The binder covers a patch of an AMP-binding enzyme from Paenibacillus made up of one side of a helix, a neighbouring strand and a long loop near the end of the sequence shown, which may be a single domain of the enzyme. All structures and effects described here are predictions, and none rests on a binding measurement.

Target sequence: YRIETGEVESQLLQADGVREAVVIVREDGGGQKALCAYYTAEGELAASSLRSALAQELPGYMIPSYFIRLERIPLTPNGKVDRKALPAPEAG

Starting nanobody (VHH): QVQLQESGGGLVQAGGSLRLSCAASGGSFRLGLMGWFRQAPGKEREFVAASIESDGGTYYADSVRGRFTISRDNAKNTVYLEMNSLKPEDTAVYYCAASKKIFVDLSDPGRYSFWGQGTQVTVSS

In silico complex, binder last:
């Protein structure tokens, strides 16, 4: 399947408390390509709650394998995601 | 409904300066992201600058960095673009854009929910 990461990002941002979101495909620690969600949020927001919310709207293959909460999403001076500054997904 | 109104455009000679303003109205809200895009005839709309409310971060296209400065007045829900050392290549319609939530990449016009009608900037050689 081909994944529209922008659709996943849009669904994440509809969740209460989420302020910023970016979804990318990255290699995890095992060398497998995985869908990674990076987000910032207000208050307490469990990754399981986000996963459940996405599952109500998206097919299973579009559900990120990793949900990584950040204090901010790192950006280049041009306002693009600084992918090199994003923490790697950690196998759980 | 959020409404954005640009002002400050006009005709200027190369090397000159202009200051654009964009006022947001239409209710009680916070705009986490405000910025400027421009579109020259026959070209796609391109990113100029953006300002993030929460940390005051500012971001610029390479073509304008060092010449343009974005700033915000959050009390007035207004963003400004000071444009210095203007070149003929800066000639375009300049659009104010905003979003309540921050979609990354900030340079993607599809990430912005609200748009002004635009103000013309013309730089003569």
């Amino acid at each position: 399947y081909r994944i529209e990461t922008g659709e996943v990002e849009s669904q994440l941002l509809q969740a209460d408390g989420v302020r910023e979101a970016v979804v990318i495909v990255r290699e995890d620690g095992g060398g497998q390509k995985a869908l990674c969600a990076y987000y910032t949020a207000e208050g307490e927001l469990a990754a399981s709650s986000l996963r459940s919310a996405l599952a109500q709207e998206l097919p299973g293959y579009m559900i990120p394998s990793y949900f990584i909460r950040l204090e901010r999403i790192p950006l280049t001076p041009n306002g693009k995601v600084d992918r090199k500054a994003l923490p790697a997904p950690e196998a759980g | 409904q959020v409404q954005l109104q640009e002002s400050g455009g006009g005709l200027v000679q190369a090397g000159g300066s202009l200051r654009l303003s964009c006022a947001a109205s239409g209710g009680s809200f916070r705009l986490g992201l405000m910025g400027w895009f421009r579109q020259a005839p026959g070209k796609e709309r391109e990113f100029v600058a953006a300002s993030i409310e929460s940390d005051g971060g500012t971001y610029y296209a390479d073509s304008v960095r060092g010449r343009f400065t974005i700033s915000r007045d959050n009390a007035k829900n207004t963003v400004y673009l000071e444009m210095n050392s203007l070149k003929p290549e800066d000639t375009a319609v300049y659009y104010c854009a905003a979003s309540k939530k921050i979609f990354v990449d900030l340079s993607d016009p599809g990430r912005y929910s609200f748009w002004g009608q635009g103000t013309q900037v013309t730089v003569s050689s």

Numbering is sequential along each chain and follows no antibody scheme. At the start, the binder's CDR3 spans helix, strand and loop, while CDR2 and nearby framework residues meet the loop. Each round makes one mutation in the parent, the best design so far, which is replaced only when a variant improves on it.

Round 1 makes Y59H in CDR2, where the tyrosine lies against the target's L75, P77 and G79. Predicted affinity falls. Histidine keeps L75 and G79 and hydrogen-bonds to the backbone of T76 and P77. Elsewhere, binder E53 gains a salt bridge to target R19, and binder R65 loses its hydrogen bond to target N78. The new polar contacts apparently do not make up for what is disturbed.

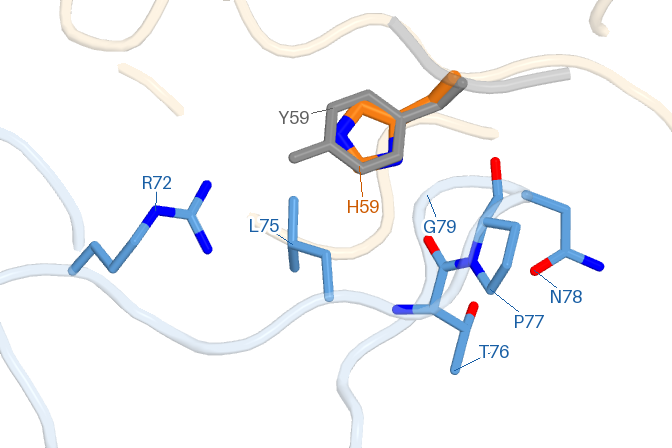
Y59H beside target L75 to G79, with the old side chain gray, the new one orange and target residues blue. In every panel, a dashed line is a polar contact in that particular model; the text goes by what most predictions agree on, which may be fewer bonds.

Round 2 tries I52L, at a CDR2 residue that only grazes target L75. The modelled interaction is essentially unchanged. Leucine makes the same marginal contact, so reshaping this aliphatic side chain seems to add nothing.

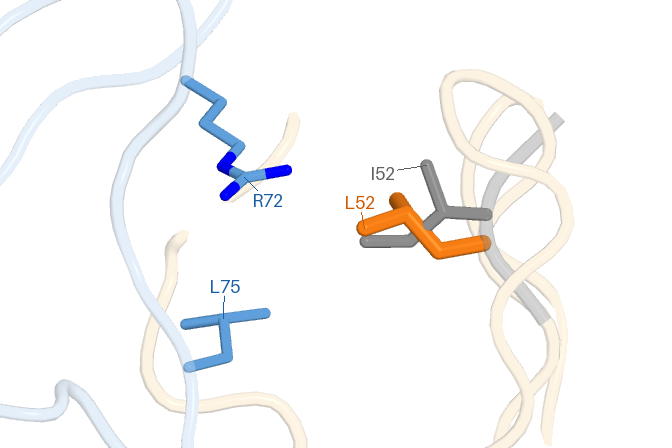
I52L near target R72 and L75.

In round 3, S54R replaces a CDR2 serine just within reach of target R19. Predicted affinity stays about level. The arginine puts a positive charge near R19, but any repulsion may be softened by solvent.

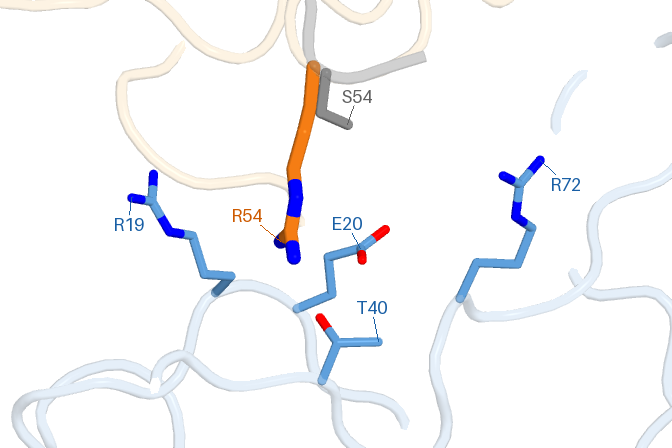
S54R with target R19, E20, T40 and R72.

Round 4 brings S107L to CDR3, where the serine hydrogen-bonds to target K80. The variant is a poorer predicted binder. It has no reliable modelled position on the target, so its contacts are unknown, though losing the hydroxyl that meets K80 is a plausible cost.

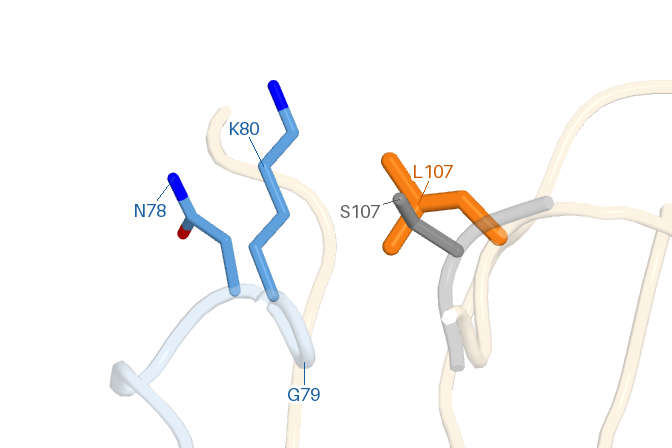
S107L beside target N78, G79 and K80.

Round 5 tests K101Y. This CDR3 lysine rests on target L13 and hydrogen-bonds to the backbone of L13 and V18. The calculation disfavors the mutation and leaves the binding geometry uncertain. A rigid ring probably cannot stand in for a flexible chain whose amine reaches backbone carbonyls.

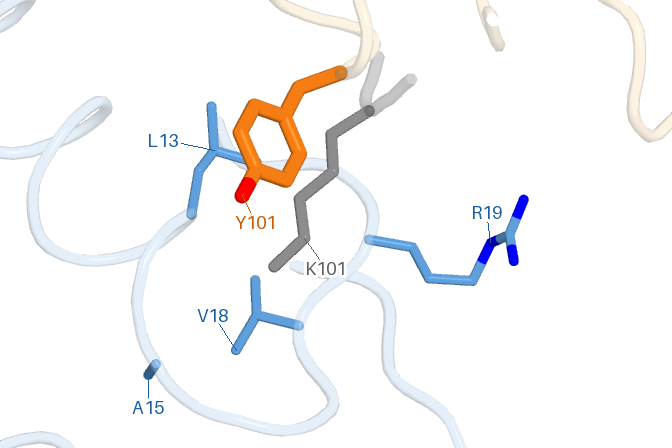
K101Y with target L13, A15, V18 and R19.

In round 6, L106S changes a CDR3 leucine that sits against target L75 and G79 and shares a backbone hydrogen bond with G79. The modelled interaction gets much weaker, and no dependable complex emerges. The leucine's particular fit against the loop likely matters, perhaps also holding the backbone bond in place.

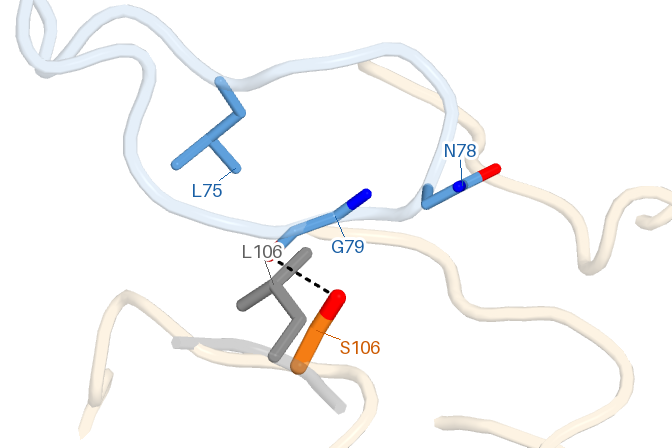
L106S next to target L75, N78 and G79.

Round 7 makes K101V, returning to the lysine that contacts target L13 and V18. By the model, this design is less likely to bind, and its placement is unclear. Valine, like tyrosine, lacks the long arm and terminal amine, which suggests that those features hold this part of CDR3 on the target.

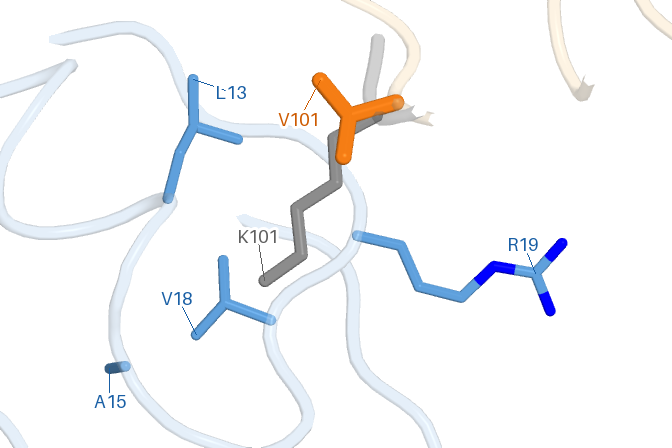
K101V with target L13, A15, V18 and R19.

Round 8 introduces V104F in CDR3, where valine touches the target's I73, L75 and V81. Predicted affinity rises, and this design becomes the parent. Phenylalanine keeps those contacts and reaches E20, probably filling the hydrophobic patch more fully. Binder K101 now also leans on target V18, and binder D105 hydrogen-bonds to the backbone of target V81, while binder R111 loses its salt bridge to target E9.

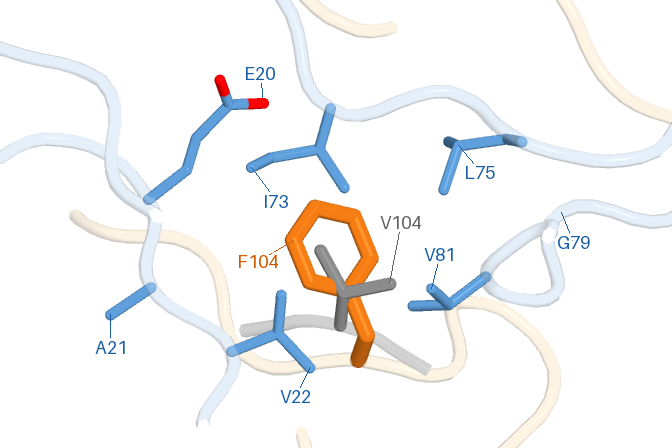
V104F among target E20, A21, I73, L75 and V81.

Round 9 makes I52R, at an isoleucine that in this parent brushes target E20 and L75. The modelled interaction gets stronger, and the mutation is carried forward with V104F. Arginine forms a salt bridge with E20, hydrogen-bonds to the I73 backbone and lies along L75, which seems to outweigh its closeness to the target's positive R72. Binder F104 adds contact with target A21, and binder R30 settles against target R19 despite their like charges.

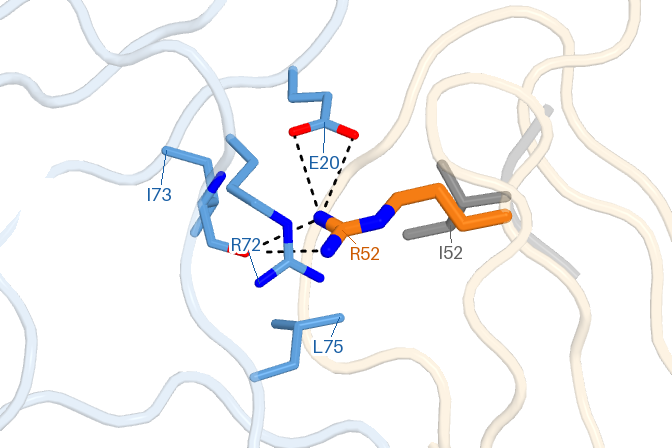
I52R with target E20, R72, I73 and L75.

In round 10, Y59W enlarges the ring lying on target L75, P77 and G79. The result is a poorer predicted binder. Tryptophan retains these contacts and hydrogen-bonds to the T76 backbone, but binder R52 and R30 lose their packing against target L75 and R19, respectively. The added bulk may unsettle the surrounding interface.

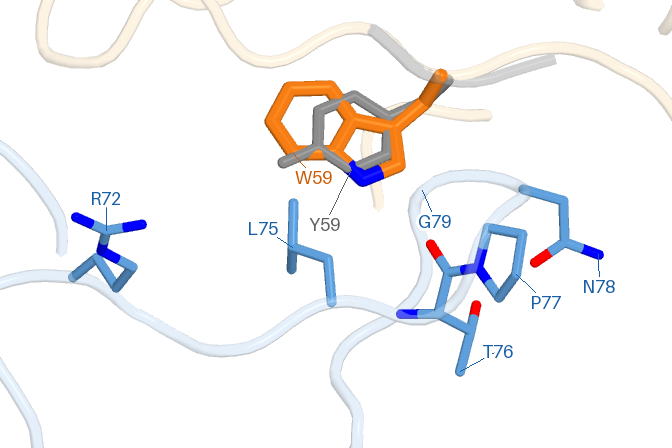
Y59W beside target L75, T76, P77 and G79.

Round 11 tries F103R in CDR3, where phenylalanine rests against E9, S10 and L13 of the target helix. The calculation favors the mutation, and the parent becomes I52R/F103R/V104F. Arginine keeps the L13 contact and forms a salt bridge with E9. Its aliphatic stem and charged tip probably suit a surface where a leucine adjoins an acid.

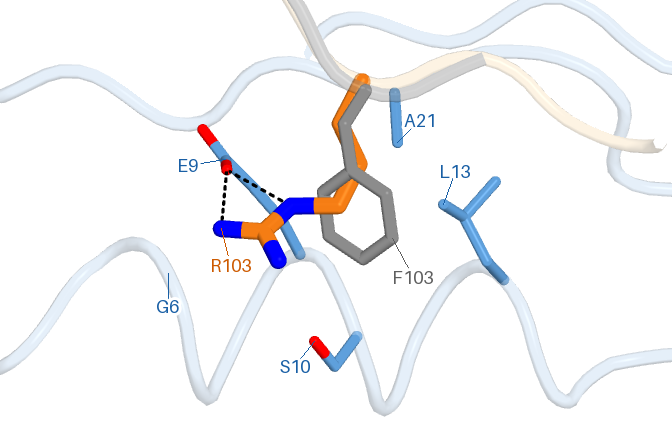
F103R facing target E9, S10 and L13.

Round 12 makes F104N, at the ring that contacts target E20, A21, I73, L75 and V81. Predicted affinity falls. Asparagine hydrogen-bonds to target E9 and pairs backbone to backbone with A21, but the packing is gone. Together with the valine comparison, this points to hydrophobic bulk as what the site rewards.

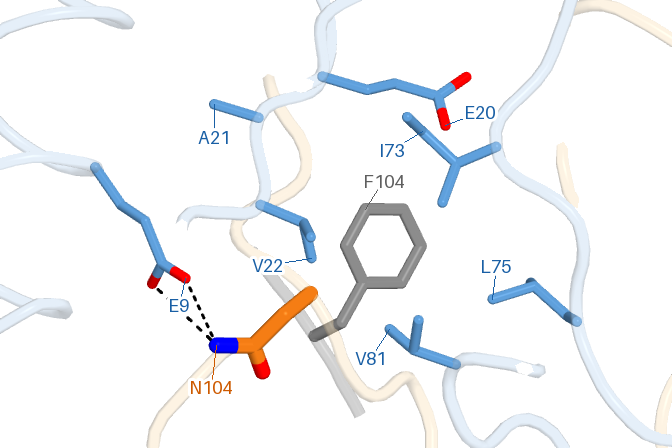
F104N among target E9, A21, I73, L75 and V81.

In round 13, T58L alters a CDR2 threonine that scarcely meets target P77. The calculation has no clear preference. Leucine is just as peripheral, presumably too far out to contribute.

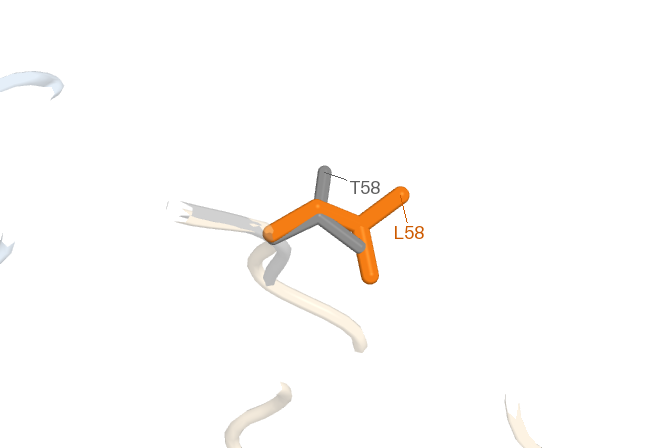
T58L, with no target residue near enough to be drawn.

Round 14 tests Y59P, again at the tyrosine on target L75, P77 and G79. Predicted affinity hardly moves, so tyrosine stays. Proline contacts L75, N78 and G79, while target R19 gains a salt bridge from binder E53 and loses packing from binder R30 and K101. An aromatic ring appears dispensable, but the contacts do not explain why proline is tolerated when histidine and tryptophan are not.

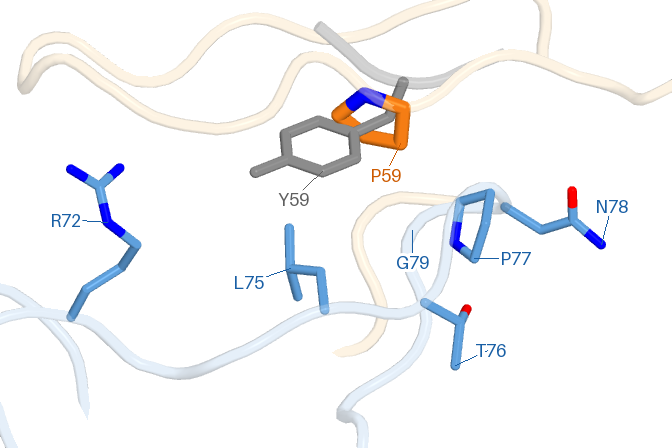
Y59P beside target L75, P77, N78 and G79.

Round 15 applies R52E to the arginine that pairs with target E20 and contacts I73 and L75. The modelled interaction gets weaker. Glutamate loses those interactions and places a negative charge near E20, supporting the idea that the arginine's charge and reach are what help here.

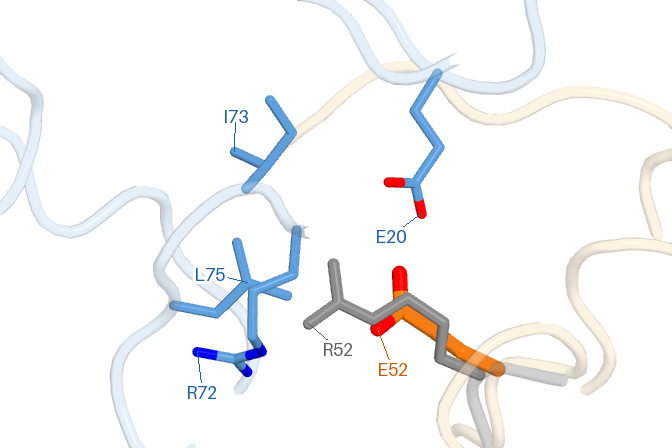
R52E with target E20, R72, I73 and L75.

In round 16, L106M replaces the leucine set against target L75 and G79. The design is far less likely to bind, by the model, which cannot place it with confidence. Since methionine and serine are both costly, hydrophobicity alone seems insufficient, and leucine's branched shape may be what fits.

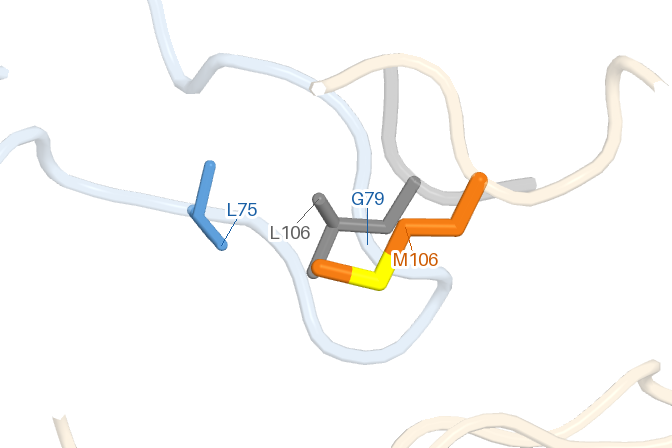
L106M next to target L75 and G79.

Round 17 makes D105P in CDR3, where aspartate lies against target K80 and hydrogen-bonds to the V81 backbone. The variant is a comparable predicted binder and is not kept. Proline holds the K80 contact without the hydrogen bond, and binder R30 stops packing against target R19, so neither lost contact appears essential.

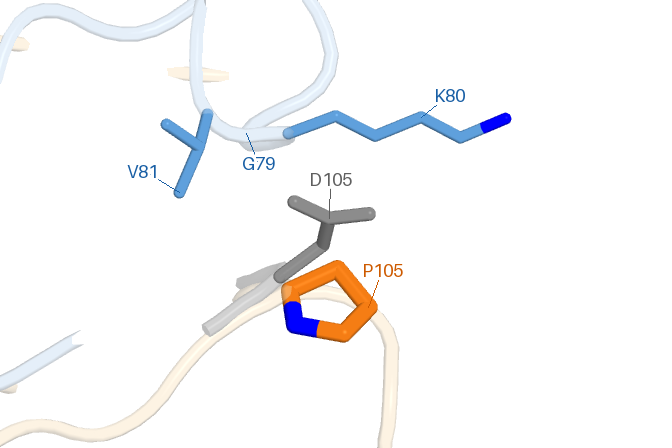
D105P beside target G79, K80 and V81.

The best design overall is I52R/F103R/V104F, a far better predicted binder than the starting nanobody, with a confidently modelled interface.

Final sequence: QVQLQESGGGLVQAGGSLRLSCAASGGSFRLGLMGWFRQAPGKEREFVAASRESDGGTYYADSVRGRFTISRDNAKNTVYLEMNSLKPEDTAVYYCAASKKIRFDLSDPGRYSFWGQGTQVTVSS

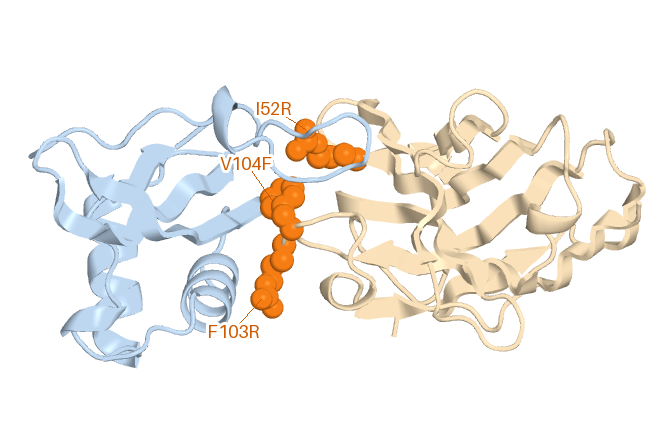
The whole final complex, with the target pale blue, the binder pale orange and the I52R/F103R/V104F side chains as orange spheres.

The predictions favor a binder that covers the target's hydrophobic I73, L75 and V81 and pairs with the acids nearby. CDR3 carries most of this interface. It does best with a large hydrophobic residue at 104, leucine at 106 against target L75 and G79, lysine at 101 to reach the backbone around target L13 and V18, and arginine at 103 for target E9. In CDR2, arginine at 52 complements target E20. Backbone hydrogen bonds from binder I102 to the target strand, and from binder Y60 and L106 to the loop, complete the modelled fit.

The calculation disfavors a small polar residue at binder position 104, an acid at 52, histidine or tryptophan at 59, leucine at 107, tyrosine or valine at 101 and, most strongly, serine or methionine at 106. The mutations tried at 54, 58 and 105, along with proline at 59, leave predicted affinity about where it is.